# Fitting an antibody to Aurantimonas methionine aminopeptidase

This site on methionine aminopeptidase from Aurantimonas mixes nonpolar side chains, exposed backbone and charges of both signs. A binder has to cover the oily patches while finding partners for the polar groups it takes out of water. Ours is an antibody Fv. All structures and binding effects here are computed predictions, with no experimental measurements behind them.

Target sequence, possibly one domain of the enzyme: MTDDEAAAEERNETLIAERGERAIYRFESKKPDGIWLTMYRGQDRIRMPDGRDIEAPAHPTFASEDQAREWLDARED

Starting Fv: VH: QVQLVQSGAEVKKPGSSVKVSCKASGYTSAKLYISWVRQAPGQGLEWIGGILPEVGYTNYNAKFQGRVTITVDKSTTTAYMELSSLRSEDTAVYFCARFYRKVPPGGMDVWGQGTTVTVSS VL: DIQMTQSPSSLSASVGDRVTITCKASQSFGMDLAWYQQKPGKAPKFLIYAELFPQSGVPDRFSGSGSGTDFTLTISSLQPEDFATYFCQQGGTFPFTFGQGTKLEIK

Binder residues carry H: or L: for the heavy or light chain, and target residues have no prefix. Numbering is sequential along each chain. Every mutant is made from the best design so far, the template, and compared with it.

## The P57–A63 loop and its surroundings

Introduced into the starting template, H:Y33W/H:R101N/L:Q55H produces no net change in predicted binding. H:W33 rests on P57 as the tyrosine does. H:N101 keeps a hydrogen bond to H59 and trades packing against P57 for a hydrogen bond to its backbone, which may be an even exchange. Neither residue at L:55 engages the target steadily.

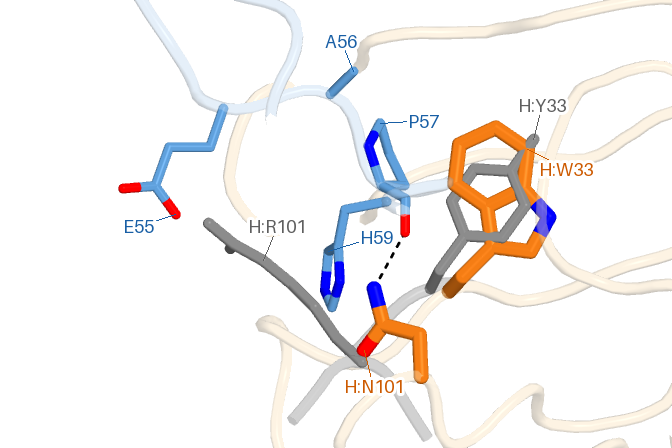
H:R101N and H:Y33W near P57 and H59, with old side chains in gray, new ones in orange and target residues in blue. Dashes in these pictures mark polar contacts in a single prediction; the text counts only contacts that most of the models share.

H:Y100P/H:R101M/L:M31I is predicted to be binding-neutral. The proline gives up contact with A7, while H:M101 still lies against P57 and makes a backbone hydrogen bond to H59. L:I31 loses F62 and A63 but keeps M39 and the backbone pairing with T61. New packing elsewhere, including H:V103 on R41, may offset the losses.

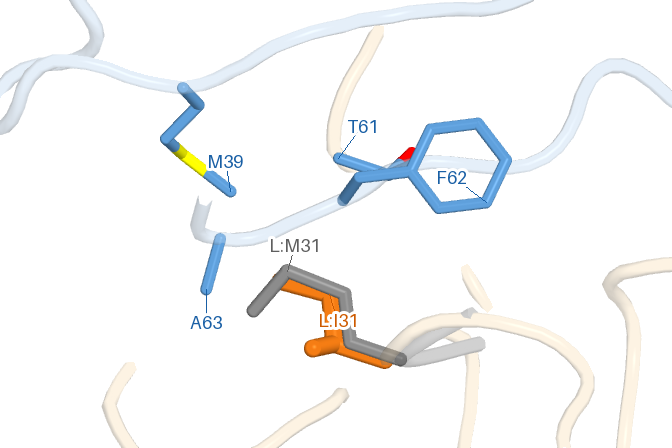
L:M31I beside M39, T61, F62 and A63.

In the predictions, H:S29R/L:L52Q/L:F94I seems not to matter for binding. H:R29 newly reaches D3 and forms a salt bridge with D4, and L:Q52 leaves L37 to hydrogen-bond with K31. However, the smaller L:I94 loses P57, and H:R101 lets go of H59. Gains and losses appear to cancel.

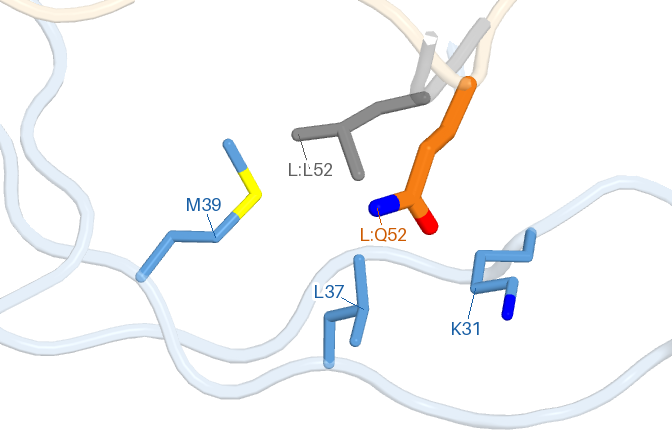
L:L52Q among K31, L37 and M39.

H:F99K/L:D32N/L:G92F, within the binding loops, is computed to favor binding. H:K99 hydrogen-bonds to the backbone of P57, a residue the phenylalanine only grazes. L:N32 keeps the bonds to T61 and adds one to the H59 backbone; unlike a carboxylate, an amide can donate hydrogen bonds as well as accept them. L:F92 lays a ring against P60, F62 and W71, where glycine offers almost nothing. Nearby, H:K102 gains a salt bridge with E55. The three mutations cannot be credited separately, and all enter the template.

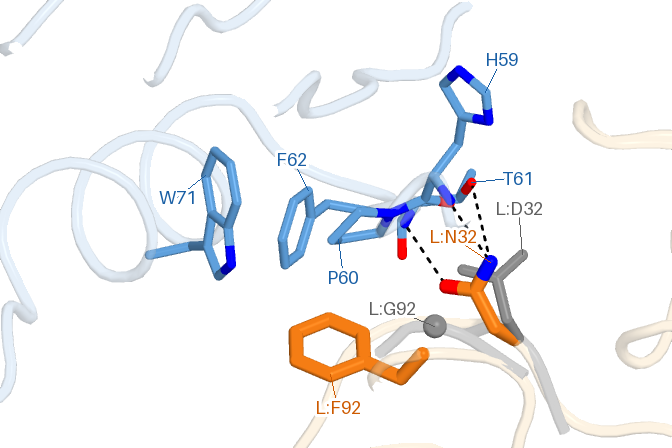
L:D32N and L:G92F with H59, P60, T61, F62 and W71.

## The charges around E55 and the flanking contacts

With H:K102R alone, predicted binding holds. Arginine keeps the E55 salt bridge and adds one with E13, but like lysine it sits close to the positive R41. The extra ion pair brings no evident benefit, perhaps because burying charge has its own cost. Lysine stays.

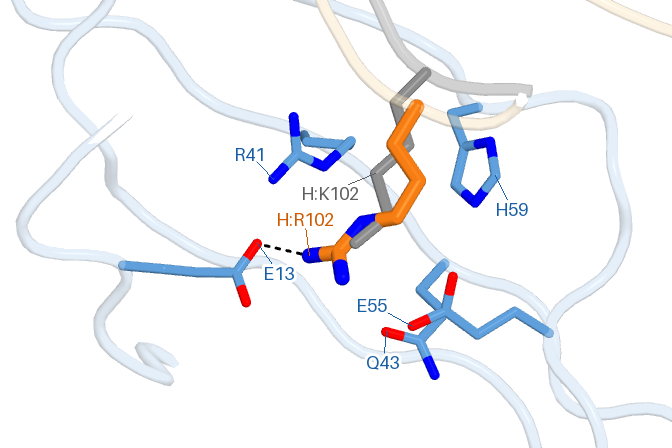
H:K102R among E13, R41, E55 and H59.

Introduced into the template, H:S29A/H:L32V/L:L52V leaves modelled binding about the same. Neither heavy-chain position has a firm contact before or after. L:V52 packs against K31, which the leucine only brushes. These peripheral positions seem to tolerate small nonpolar replacements.

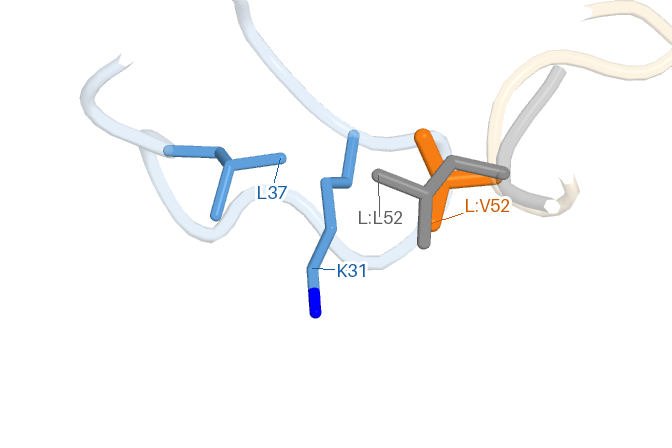
L:L52V near K31 and L37.

H:L32Y/H:K102R/L:T93G is a predicted loss for binding. H:R102 again pairs with E13 and E55, though here without packing against R41 or H59. At previously unengaged positions, H:Y32 grazes D3 and D4, and L:G93 grazes A58. Since H:K102R is neutral alone, suspicion falls on the other mutations or the combination. Glycine might loosen the loop carrying L:F92, but the contacts do not settle this.

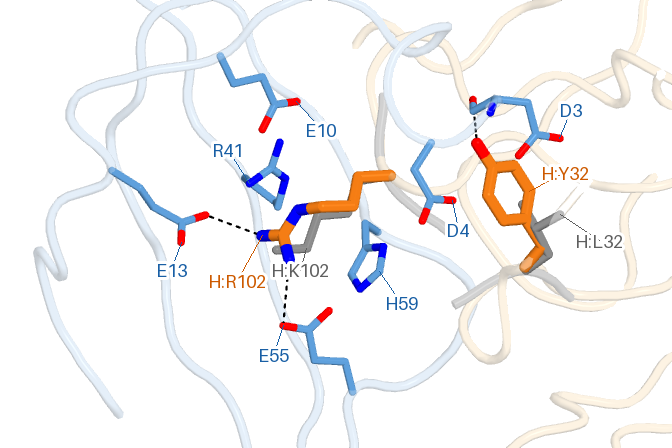
H:K102R and H:L32Y with D3, D4, E13, R41 and E55.

In the predictions, H:Y57S/L:M31F/L:F92Y seems to hurt binding severely. No reliable bound arrangement emerges, so we can reason only from the template. There, H:Y57 covers I46, M48, I54 and P57, a nonpolar patch that serine is probably too small to span. L:M31 and L:F92 both fit against F62 and its neighbors, where bulkier groups may clash. Any of the three could be responsible.

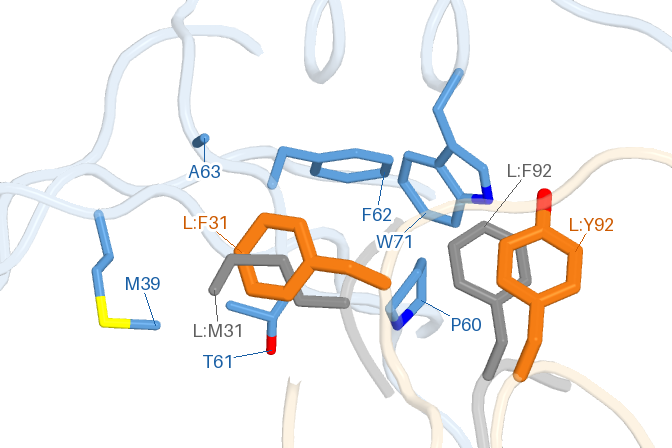
L:M31F and L:F92Y with M39, P60, T61, F62 and W71.

H:R98K/H:K102V/L:F92Y is computed to disfavor binding strongly. Neither residue at H:98 holds a steady contact. H:V102 still touches H59 but cannot form the E55 salt bridge. L:Y92 keeps P60 while losing F62 and W71, and L:N32 loosens its hold on T61. Both the missing charge and the added hydroxyl are plausible causes.

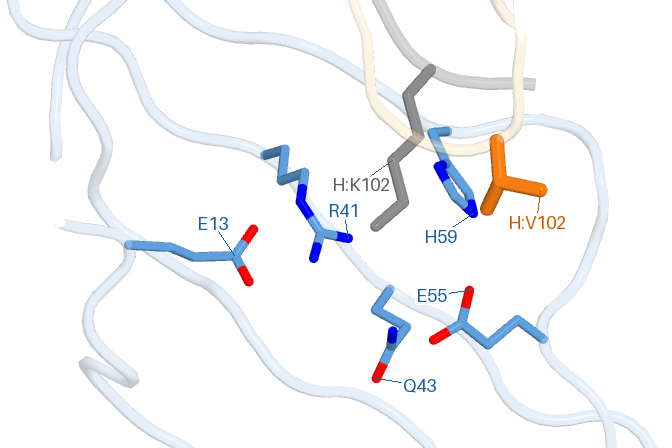
H:K102V among E13, R41, E55 and H59.

With H:L52W/H:Y100N/H:P104R, predicted binding worsens greatly. H:W52 keeps P57 and adds I54, while H:V55 loses its packing against R52. H:N100, like the tyrosine in this template, only skims the target's N-terminal end. H:R104 packs against A7 in place of proline's glancing contacts. These changes do little to explain so large a loss, although arginine's unpaired charge may contribute.

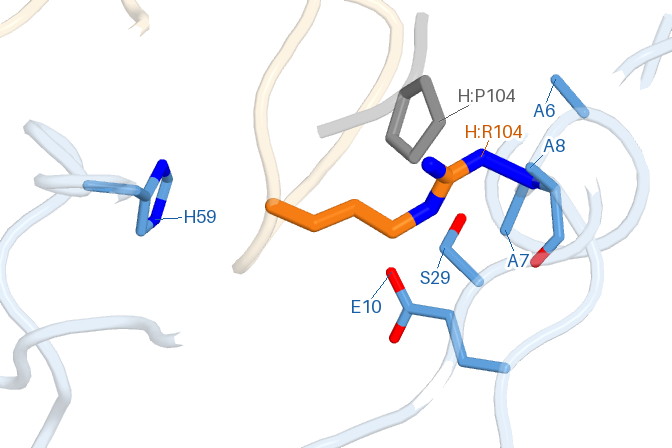
H:P104R near A6, A7, A8 and E10, with the old binder laid onto the new pose.

Introduced into the template, H:K102D/L:G30A/L:F53L produces a large loss in predicted binding. H:D102 forfeits the salt bridge with E55, which it would be expected to repel. L:L53 loses the ring's contacts with S29 and M39, and L:A30 grazes Q67 instead of T61 and F62. The binder shifts, breaking the backbone pairing of L:M31 with T61. This mutant alone cannot tell us which mutation drives the movement.

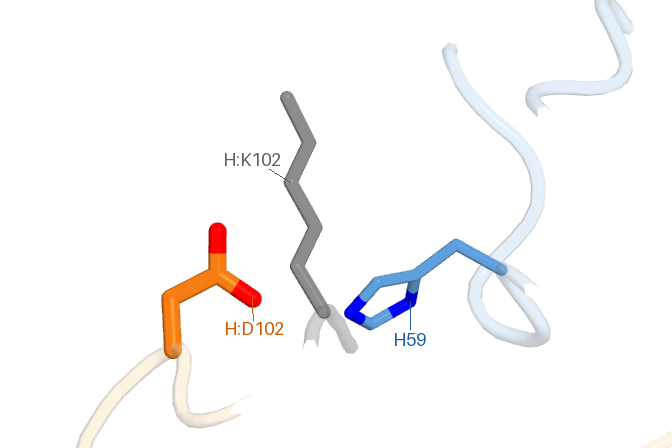
H:K102D near H59, with the old binder laid onto the new pose.

## The light-chain loops beside A58–F62

L:G91L is a predicted gain for binding. The contacts do not explain it: glycine grazes A58, leucine has no steady target partner, and L:F92 loses W71. One possibility is that leucine steadies the loop, since it allows fewer backbone conformations than glycine. The mutation joins the template.

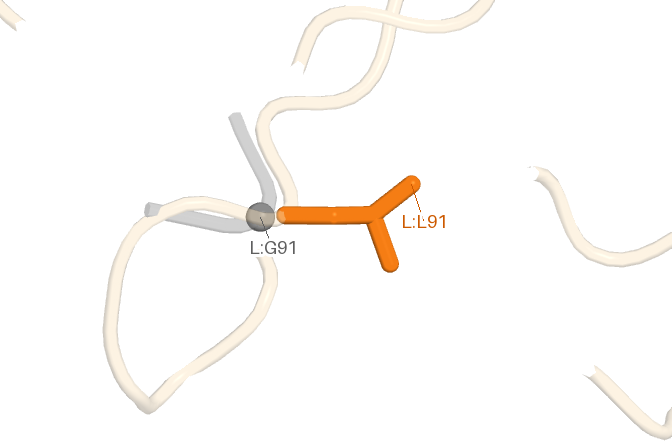
L:G91L, with no target residue close enough to draw.

In the predictions, L:G30A alone seems to hurt binding badly. Alanine packs against F62, which glycine only brushes, and L:F92 regains W71. Yet L:N32 loses hydrogen bonds to T61 and the H59 backbone. The methyl group may crowd the loop or disfavor a backbone shape that glycine permits.

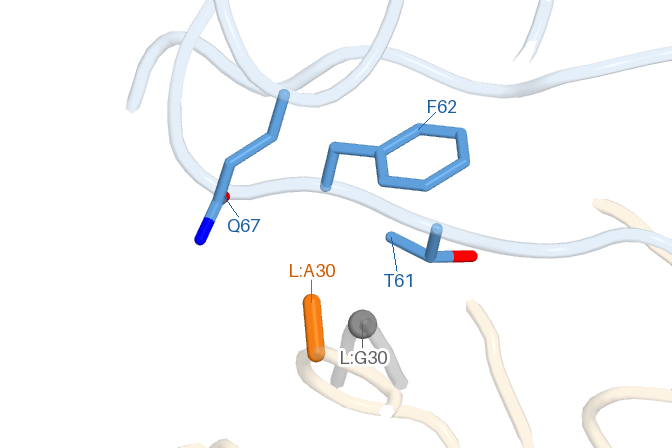
L:G30A beside T61, F62 and Q67.

## The N-terminal segment and the surface from M39 to F62

H:L32Y/H:P104L/H:G106D, within the heavy-chain loops, is computed to favor binding. H:Y32 turns a faint contact with D3 into packing and a hydrogen bond. H:L104 packs against M39, pairs backbone to backbone with A8 and makes a backbone hydrogen bond to E10. Replacing proline frees a backbone NH, which may enable that pairing. H:D106, like the glycine, has no steady target contact, while H:K31 gains a salt bridge with D4. All three mutations enter the template. H:L32Y also appears in an earlier losing mutant, so it does not guarantee a gain.

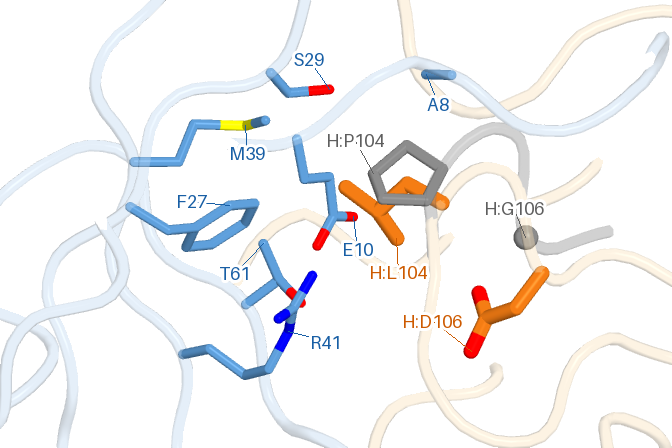
H:P104L and H:G106D with A8, E10, F27 and M39.

With H:G56Y/H:L104R/L:P54V, predicted binding worsens sharply. H:Y56 finds no steady partner where glycine grazes M48, and L:V54 makes firmer contact with P32. H:R104 touches A7 but gives up M39 and the bonds to A8 and E10, while H:Y100 loses A7. Arginine at H:104 again accompanies a large loss, which makes it a suspect, although it is not tested alone.

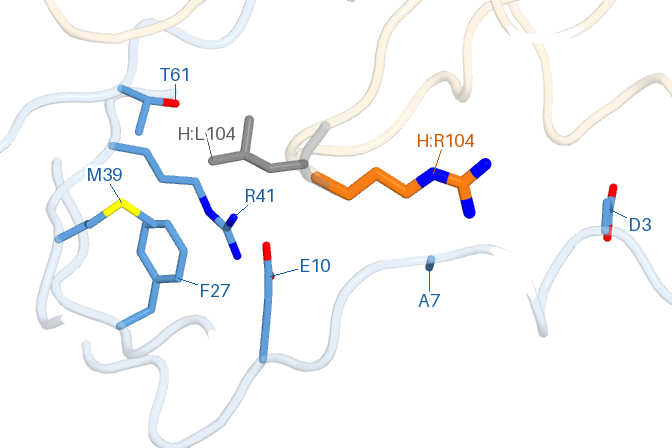
H:L104R among A7, E10, M39 and R41.

Introduced into this template, L:G30A produces a large loss in predicted binding. Alanine again packs against F62, but now the lost contacts belong to H:K102, including a salt bridge with E13. The same outcome with different contact losses suggests an underlying problem of loop shape or fit.

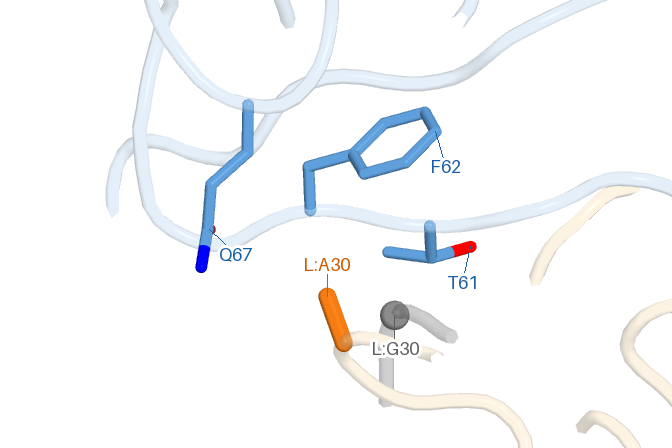
L:G30A with T61, F62 and Q67.

## The whole interface

The best design carries H:L32Y/H:F99K/H:P104L/H:G106D and L:D32N/L:G91L/L:G92F. It is predicted to bind far better than the start, and its interface is modelled with confidence.

Final Fv: VH: QVQLVQSGAEVKKPGSSVKVSCKASGYTSAKYYISWVRQAPGQGLEWIGGILPEVGYTNYNAKFQGRVTITVDKSTTTAYMELSSLRSEDTAVYFCARKYRKVLPDGMDVWGQGTTVTVSS VL: DIQMTQSPSSLSASVGDRVTITCKASQSFGMNLAWYQQKPGKAPKFLIYAELFPQSGVPDRFSGSGSGTDFTLTISSLQPEDFATYFCQQLFTFPFTFGQGTKLEIK

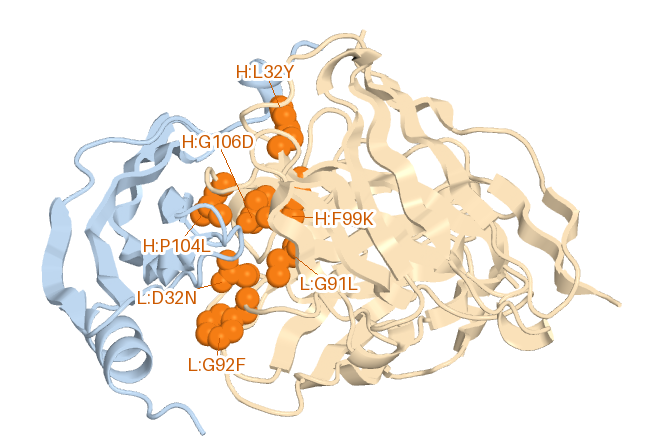
The final complex, with the target in pale blue, the binder in pale orange and side chains that differ from the start as orange spheres.

The predictions favor a binder that hydrogen-bonds along the target's P57–T61 loop, using lysine at H:99, an amide at L:32 and the backbone of L:M31. Around those bonds they favor aromatic packing: H:Y57 on I46, M48 and I54, H:Y33 on P57, L:F94 and L:F96 on A58, and L:F92 on P60, F62 and W71.

Elsewhere they favor a long positive side chain, lysine or arginine, at H:102 to reach E55 and E13. Leucine suits H:104, where it packs against M39 while its backbone meets A8, and H:Y32, H:R98 and H:K31 supply partners for the acidic D3 and D4.

The clearest single-mutation lessons are to put leucine at L:91 and keep glycine at L:30, where even alanine is costly. With less certainty, because these mutations come in combinations, the predictions argue against serine at H:57, valine or aspartate at H:102, arginine at H:104 and tyrosine at L:92.